User: The target is a helix-turn-helix transcriptional regulator from the Terrabacteria group: MKTRIRELRRFYGYNQTELARSIGKTMQAVSKYELDQVEPNIATLIKMANLFNVTIDYLVKRSDYINVNSTK

The starting antibody Fv is: VH: QVQLVQSGAEVKKPGASVKVSCKGSGYTFSLFIIHWVRQAPGQRLEWIGEIKGFSGSAKYNQKFKGRVTLTVDISASTAYMELSSLRSEDTAVYYCARREGFQLFKIWGQGTLVTVSS VL: DVVMTQSPLSLPVTPGEPASISCRSSQSLLNELGVNLLNWYLQKPGQSPQLLIYGASNRASGVPDRFSGSGSGTDFTLKISRVEAEDVGVYYCMQYLESPFTFGQGTKVEIK

Computed backbone of the complex, before any changes:
């Protein structure tokens, strides 16, 4: 599964260790997510999407829309 | 309700230092990056720097040449900006603001007027 | 530093008429995610700045749909389809592609 994890992390200004701490994972796990070697579980994707303030669909490249807010 | 509440206005003499506080509430402070922006009277907004809530790691606008120090106190949910060697040109309203992904910045503090008079 | 240039710097308007503000950057603001890292703000007298548009074209929550942003690369436009009295203030663009983040000079919109 291809993701925007690396791009969003870099954009947000985090290194891999900082992202790992924010989501309760190791730096090695984050590295593997970014290299498509391991898929994050749903709970981890939710934490990253909330941290980056994006949808899961954007995070996992199902959508090109950063944040489609339908609750306005 | 997410809020940033800043410390009150300050009057300082040239050469002094000022420390402005920015208390966050309504969110997990350590997960977010706090930015500092100032505006001198009649001038454009000017970015000072940013600080990560959980690590205290900061980046600075080089214009301030080591005169600014950003810190955080996670247990108090508070960010601080200290500006030293004050000059009359540092008279400005100082704002803190919280980054939300691409939304720099939706949440702002109310501003702190710092007046430097000789 | 990335230089941000706004025009016009002063924009007197009649309520109900459209307004358009230009912002140009000294380099492309398109990032690796394909997003133009350009935001628009309104600062009403005596207030903190308010975010209107992020990523060049996305309206922030609570911003009326009479506000729209467009542009790509180095040239960006904020449009107000029908100016209201509450829209008076100074409008700023800001780039956040590169540190230090930089703002335009501001465009003062006022009722004539």
């Amino acid at each position: 599964m291809k993701t925007r994890i690396r791009e969003l992390r870099r954009f947000y200004g985090y290194n891999q260790t900082e992202l790992a701490r924010s989501i309760g994972k190791t730096m090695q796990a984050v590295s593997k997510y970014e290299l498509d070697q391991v898929e994050p579980n749903i709970a981890t994707l939710i934490k990253m999407a909330n941290l980056f303030n994006v949808t899961i669909d954007y995070l996992v490249k199902r959508s090109d829309y950063i944040n489609v807010n339908s609750t306005k | 309700q997410v809020q940033l509440v800043q410390s009150g206005a300050e009057v300082k003499k040239p050469g002094a230092s000022v420390k402005v506080s920015c208390k966050g509430s309504g969110y997990t402070f350590s997960l977010f990056i706090i930015h500092w922006v100032r505006q001198a009277p009649g001038q454009r907004l000017e970015w000072i720097g940013e600080i990560k809530g959980f690590s205290g790691s900061a980046k600075y606008n080089q214009k301030f040449k080591g005169r600014v120090t950003l810190t955080v106190d996670i247990s108090a949910s508070t960010a601080y900006m200290e500006l030293s060697s004050l000059r009359s040109e540092d008279t400005a309203v100082y704002y803190c603001a919280r980054r939300e992904g691409f939304q720099l910045f939706k949440i702002w503090g109310q501003g702190t007027l710092v007046t430097v008079s000789s | 530093d990335v230089v941000m240039t706004q025009s016009p710097l002063s924009l007197p308007v009649t309520p109900g008429e459209p307004a358009s503000i230009s912002c140009r950057s000294s380099q492309s603001l398109l990032n690796e995610l394909g997003v133009n890292l350009l935001n628009w703000y309104l600062q009403k007298p005596g207030q903190s700045p308010q975010l209107l548009i992020y990523g060049a074209s996305n309206r922030a929550s609570g911003v009326p749909d009479r506000f729209s942003g467009s542009g790509s690369g180095t040239d960006f436009t904020l449009k107000i389809s029908r100016v209201e009295a509450e829209d008076v203030g100074v409008y700023y663009c800001m780039q956040y592609l590169e540190s230090p983040f930089t703002f335009g000079q501001g465009t003062k919109v006022e009722i004539k």

Where do they meet?

Expert: The site centres on target Phe11, Tyr12 and Tyr14, along a helix and the following loop. The heavy chain covers these rings and pairs its Lys52 with target Glu18. The light chain also touches target Phe11, reaches target Ile66, and pairs its Glu32 with target Arg10.

All structures and outcomes here come from prediction, not measurement. Numbering is sequential along each chain, and antibody residues are marked heavy or light.

User: What does heavy Arg99→Met do?

Expert: Predicted binding is much stronger. In CDR-H3, arginine hydrogen-bonds to the backbone of target Phe11 and rests against target Tyr12. Methionine gives up that bond but lies against both rings, which suggests this aromatic patch suits a flexible, nonpolar side chain. Heavy Glu100 and Gly101 gain backbone hydrogen bonds to target Asn53 and Tyr12 respectively, while heavy Leu31 loses its bond to target Tyr14. This candidate becomes the working design.

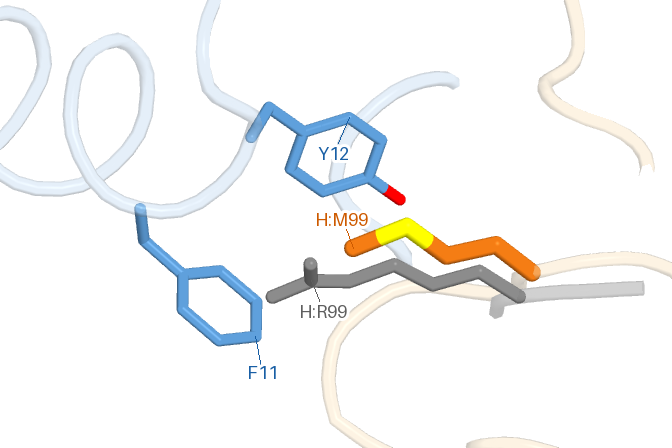
Heavy Arg99→Met beside target Phe11 and Tyr12, with the old side chain gray, the new one orange and target residues blue. In every panel, a dashed line is a polar contact in that particular model; only those that persist from model to model count as bonds in the text.

User: What about adding heavy Gly53→Thr and Glu100→Gly?

Expert: The modelled interface deteriorates, so neither is kept. Heavy position 53, in CDR-H2, has no lasting target contact either way, and heavy position 100 retains its backbone bond to target Asn53. The contacts don't explain the decline.

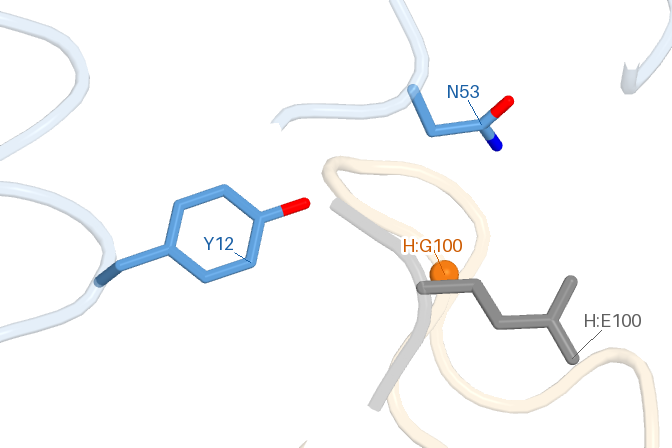
Heavy Glu100→Gly near target Tyr12 and Asn53.

User: And heavy Phe54→Leu with Met99→Pro?

Expert: This candidate is far less likely to bind, by the model, and cannot be placed reliably on the target. The working design keeps heavy Phe54 against target Tyr14, Glu18 and Arg21, and heavy Met99 on the aromatic patch. Leucine may cover less surface, and proline may distort CDR-H3, but their effects can't be separated.

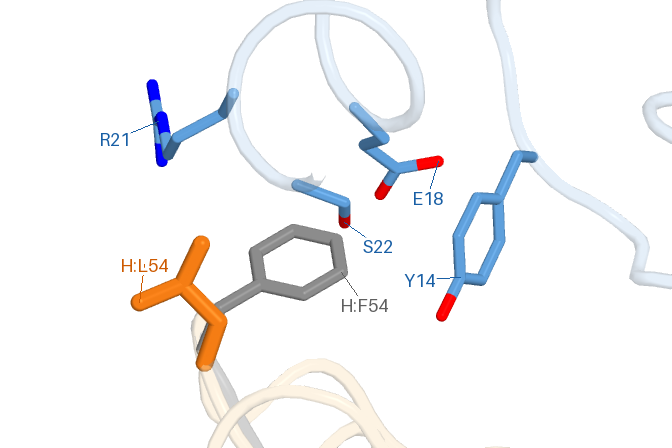
Heavy Phe54→Leu, overlaid on the earlier pose, near target Tyr14, Glu18 and Arg21.

User: How do heavy Leu31→Asp and Phe54→Trp fare?

Expert: Predicted affinity decreases, and both are dropped. In CDR-H1, aspartate trades contact with target Ser22 for a backbone bond to target Tyr14. Tryptophan hydrogen-bonds to target Glu18 but leaves target Arg21. Heavy Ile33 and Lys52 also lose packing, which may outweigh the new bonds.

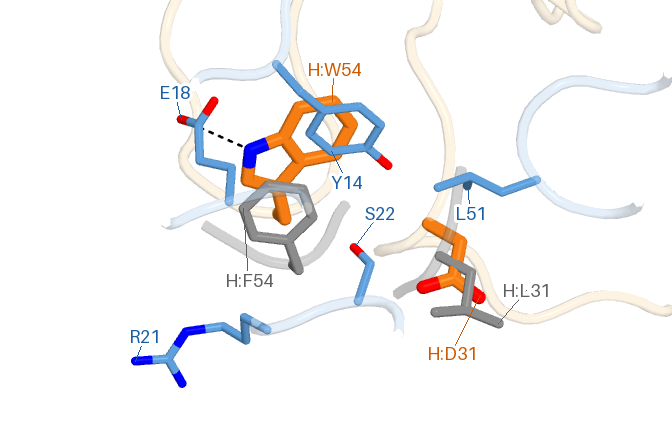
Heavy Leu31→Asp and Phe54→Trp with target Tyr14, Glu18, Arg21 and Ser22.

User: What happens with heavy Ser55→Arg and Glu100→Lys?

Expert: The modelled interaction gets weaker, so the working design stands. Serine only grazes target Glu18 and Arg21, whereas arginine puts a positive charge near the latter. Lysine exchanges the backbone bond to target Asn53 for packing on target Asn53 and Lys72, plus a bond to the latter's backbone. Charge repulsion is a plausible cost, though neither mutation is isolated.

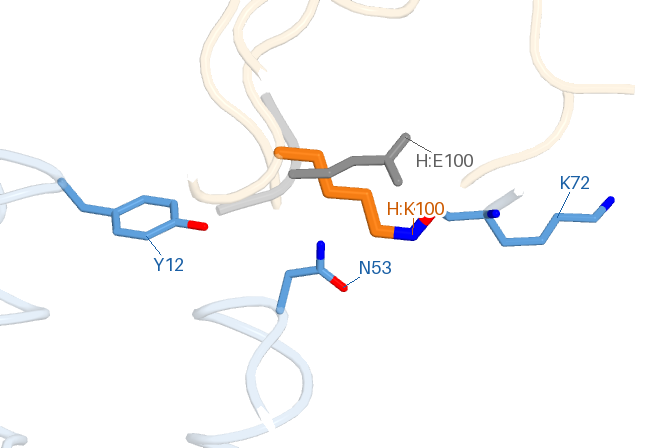
Heavy Glu100→Lys among target Tyr12, Asn53 and Lys72.

User: And heavy Glu100→Tyr with light Tyr54→Thr?

Expert: Predicted binding is weaker, and the pair is set aside. The new tyrosine keeps the backbone bond to target Asn53 and adds contacts with target Asn50 and Lys72. In the light framework, threonine touches target Val68 but loses a hydrogen bond to target Asn67. Heavy Ile33 leaves target Tyr14, yet new hydrogen bonds form elsewhere, so the contacts give no clear cause.

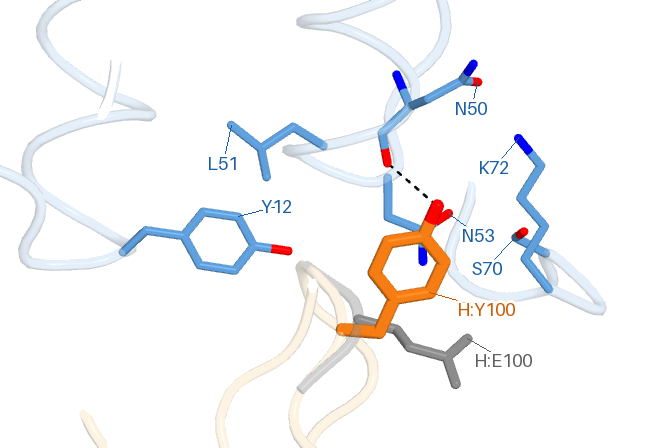
Heavy Glu100→Tyr near target Asn50, Asn53 and Lys72.

User: What does light Arg59→Phe do alone?

Expert: Predicted affinity is about the same, so the working design is unchanged. At this CDR-L2 position, arginine has no stable target contact and phenylalanine only brushes target Asn69.

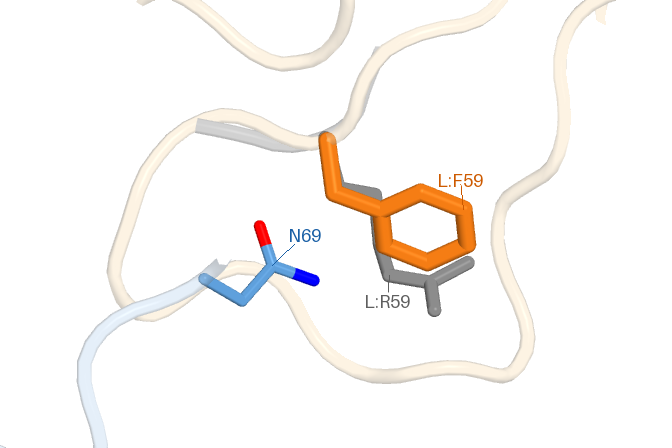
Light Arg59→Phe beside target Asn69.

User: How about heavy Leu31→Met with Ile33→Gln?

Expert: The modelled interface deteriorates sharply, and neither stays. Leucine rests on target Ser22, whereas methionine only skims that area. Glutamine bonds to the backbone of target Tyr12 but gives up isoleucine's packing against target Tyr14. CDR-H1 seems to need close nonpolar contact, though either mutation could be responsible.

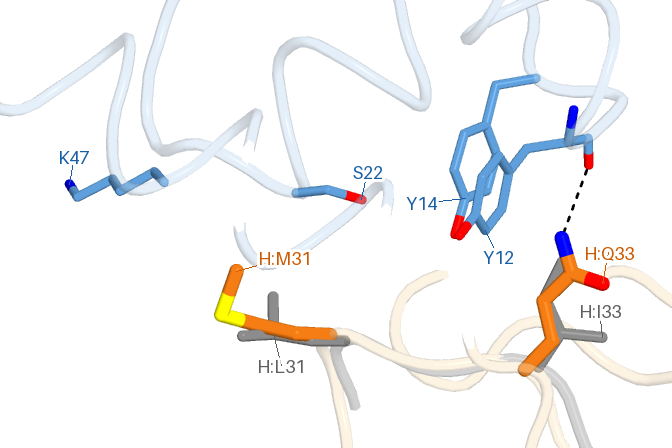
Heavy Leu31→Met and Ile33→Gln with target Tyr12, Tyr14 and Ser22.

User: And light Leu33→Lys with Val35→Arg?

Expert: Predicted binding is far weaker, with no dependable pose, so both are discarded. In the working design's CDR-L1, the leucine lies against target Arg4, Glu7 and Leu8, and the valine against target Ile66. Long, positive side chains probably fit poorly on this partly greasy surface, especially near target Arg4.

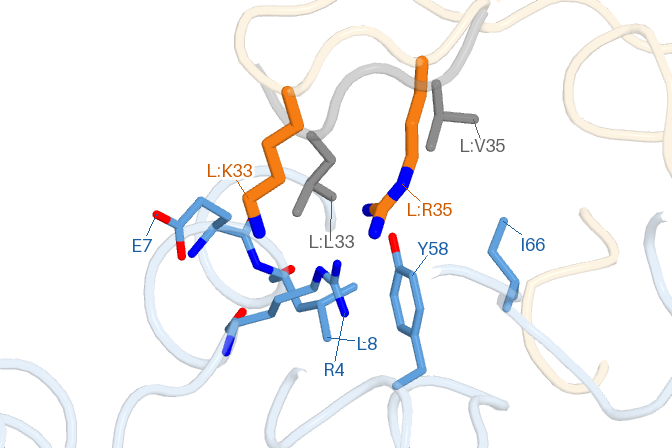
Light Leu33→Lys and Val35→Arg, overlaid on the earlier pose, near target Arg4, Glu7, Leu8 and Ile66.

User: What about heavy Glu100→Asp with light Arg59→Phe?

Expert: Predicted affinity increases, and both join the working design. The shorter aspartate preserves the backbone bond to target Asn53, while light position 59, previously without steady contact, forms a backbone-to-backbone hydrogen bond with target Ser70. Since phenylalanine alone makes little difference, aspartate appears to matter, either by itself or in combination.

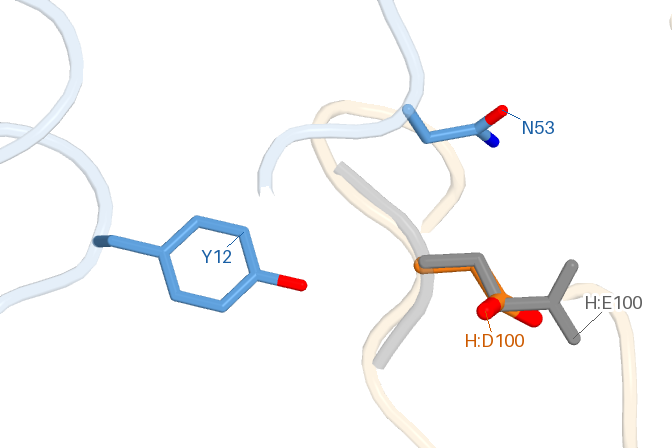
Heavy Glu100→Asp near target Tyr12 and Asn53.

User: How does heavy Phe102→Ile compare?

Expert: The modelled interaction gets much weaker, so phenylalanine stays. Its ring reaches from CDR-H3 across target Leu8, Phe11 and Ile66. Isoleucine keeps the latter two, touches target Val54 and makes a backbone bond with target Phe52, but loses target Leu8. The broad ring probably fills this hydrophobic patch more completely.

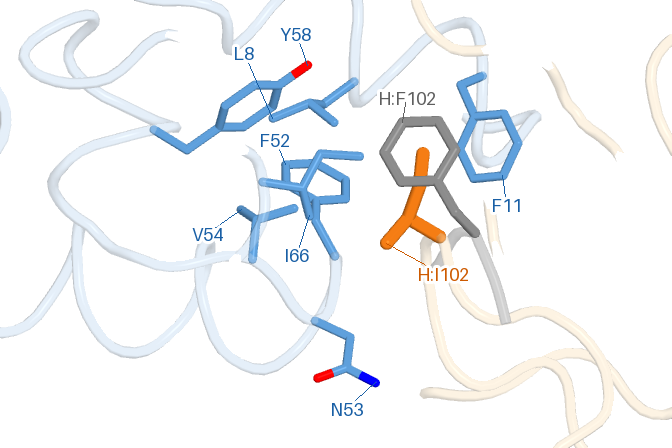
Heavy Phe102→Ile among target Leu8, Phe11, Phe52, Val54 and Ile66.

User: And heavy Phe32→Tyr?

Expert: Predicted binding holds level, and the mutation is not taken up. This CDR-H1 ring has only marginal contact either way, with target Tyr12 before and target Asn50 after.

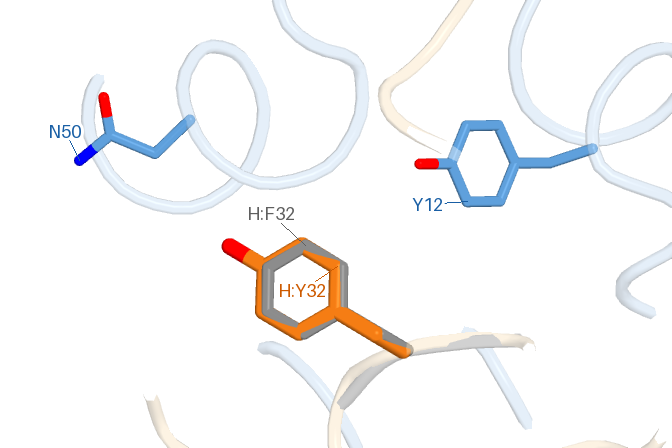
Heavy Phe32→Tyr near target Tyr12 and Asn50.

User: What does light Leu37→Val do?

Expert: The candidate is about as likely to bind, by the model, and leucine remains. The shorter valine nearly loses leucine's contact with target Phe11, suggesting that this CDR-L1 contact contributes little.

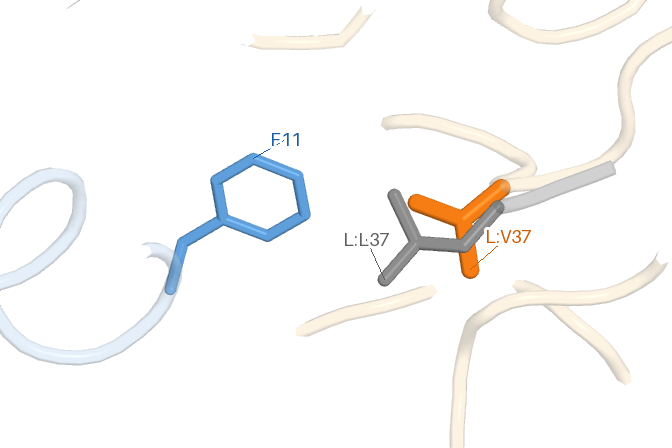
Light Leu37→Val beside target Phe11.

User: How about heavy Asp100→His?

Expert: Predicted affinity is essentially unchanged, so aspartate stays. Histidine keeps the backbone bond to target Asn53, packs against that residue and bonds to the backbone of target Asn50. The extra contacts bring no evident benefit, and a negative charge seems unnecessary here.

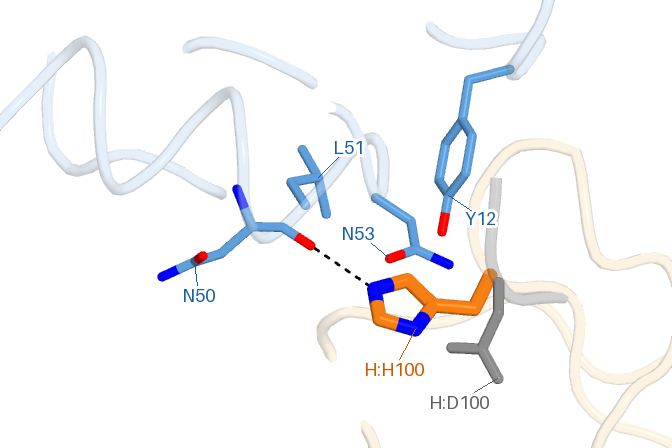
Heavy Asp100→His near target Asn50 and Asn53.

User: And heavy Met99→Lys with Gly101→Tyr?

Expert: By the model, binding becomes far less likely, and no reliable pose emerges, so neither is kept. Lysine would put a charge where methionine meets target Phe11 and Tyr12. Tyrosine would add bulk where glycine's backbone bonds to target Tyr12. Either could unseat the loop.

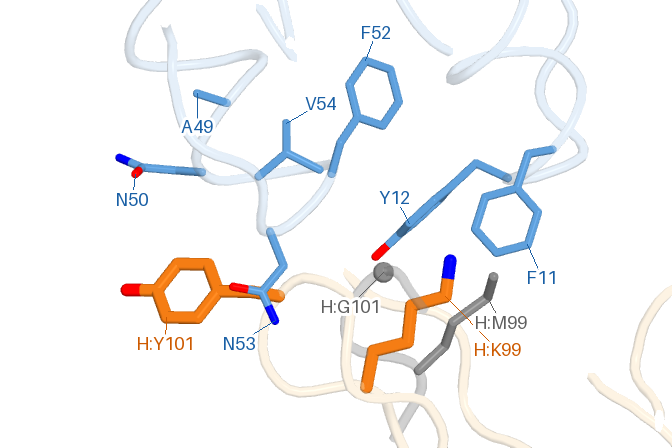
Heavy Met99→Lys and Gly101→Tyr, overlaid on the earlier pose, near target Phe11, Tyr12 and Asn53.

User: What happens with heavy Leu31→Ile and Phe32→Tyr?

Expert: The modelled interface improves, and both enter the working design. Like leucine in the preceding working design, isoleucine touches target Ser22 and makes a backbone bond to target Tyr14, but it also reaches target Leu51. The neighbouring ring goes from grazing target Tyr12 to resting on that same leucine. Tyrosine alone is neutral, so isoleucine's different branching probably helps, perhaps by letting both pack together.

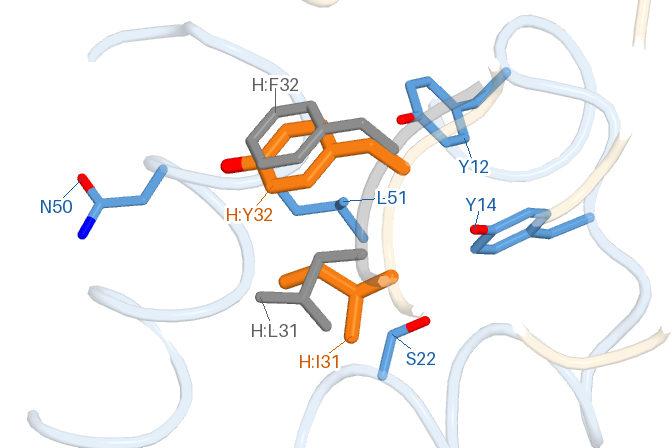
Heavy Leu31→Ile and Phe32→Tyr with target Tyr14, Ser22 and Leu51.

User: And light Tyr54→Gln?

Expert: Predicted affinity decreases steeply, so tyrosine is retained. Its ring lies against target Ile66 in the working design, whereas glutamine hardly reaches target Asn67. Light Glu32 and Leu33 also lose packing on target Arg4, Glu7 and Leu8, suggesting that this framework ring helps seat the light chain.

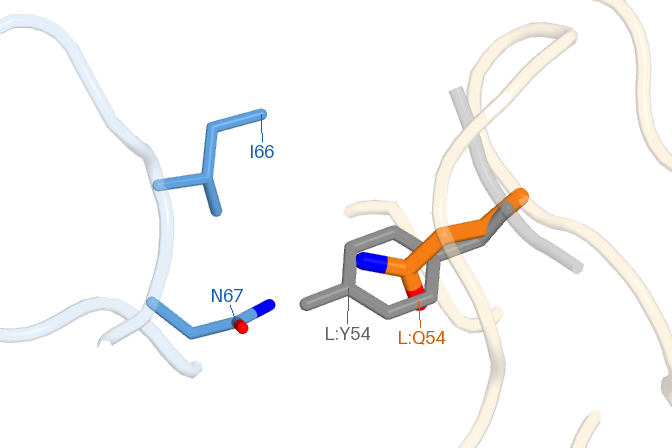
Light Tyr54→Gln beside target Ile66 and Asn67.

User: Which candidate ranks highest overall?

Expert: The one carrying heavy Leu31→Ile, Phe32→Tyr, Arg99→Met and Glu100→Asp, with light Arg59→Phe. Its interface is modelled confidently, and its predicted binding is far stronger than the starting design's. Its sequence is: VH: QVQLVQSGAEVKKPGASVKVSCKGSGYTFSIYIIHWVRQAPGQRLEWIGEIKGFSGSAKYNQKFKGRVTLTVDISASTAYMELSSLRSEDTAVYYCARMDGFQLFKIWGQGTLVTVSS VL: DVVMTQSPLSLPVTPGEPASISCRSSQSLLNELGVNLLNWYLQKPGQSPQLLIYGASNFASGVPDRFSGSGSGTDFTLKISRVEAEDVGVYYCMQYLESPFTFGQGTKVEIK

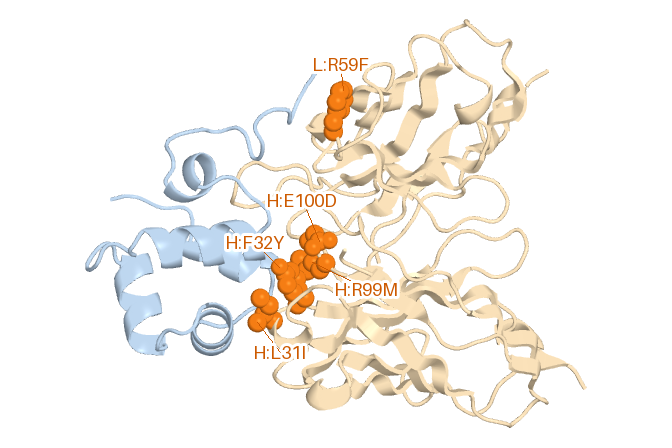
The whole final complex, with the target pale blue, the antibody pale orange and side chains that differ from the start as orange spheres.

User: What does this target want from a binder?

Expert: The predictions favor nonpolar and aromatic cover for its hydrophobic surface. That means flexible heavy Met99 on target Phe11 and Tyr12, the ring of heavy Phe102 across target Leu8, Phe11 and Ile66, and the ring of light Tyr54 on target Ile66. Around these, the favored design sets heavy Ile31 and Tyr32 against target Leu51, heavy Ile33 against target Tyr12 and Tyr14, and heavy Phe54 against target Arg21, with light Leu33 and Val35 staying nonpolar.

It also retains the salt bridges from heavy Lys52 and light Glu32, though no candidate tests them directly. Heavy position 100 bonds through its backbone and accepts aspartate or histidine about equally.

The predictions disfavor replacing the ring at heavy 102 or light 54, and putting positive charge at heavy 99. With less certainty, because the mutations come in pairs, they also disfavor positive charge at heavy 55 or light 33 and 35, a polar side chain at heavy 33, proline at heavy 99 and bulk at heavy 101.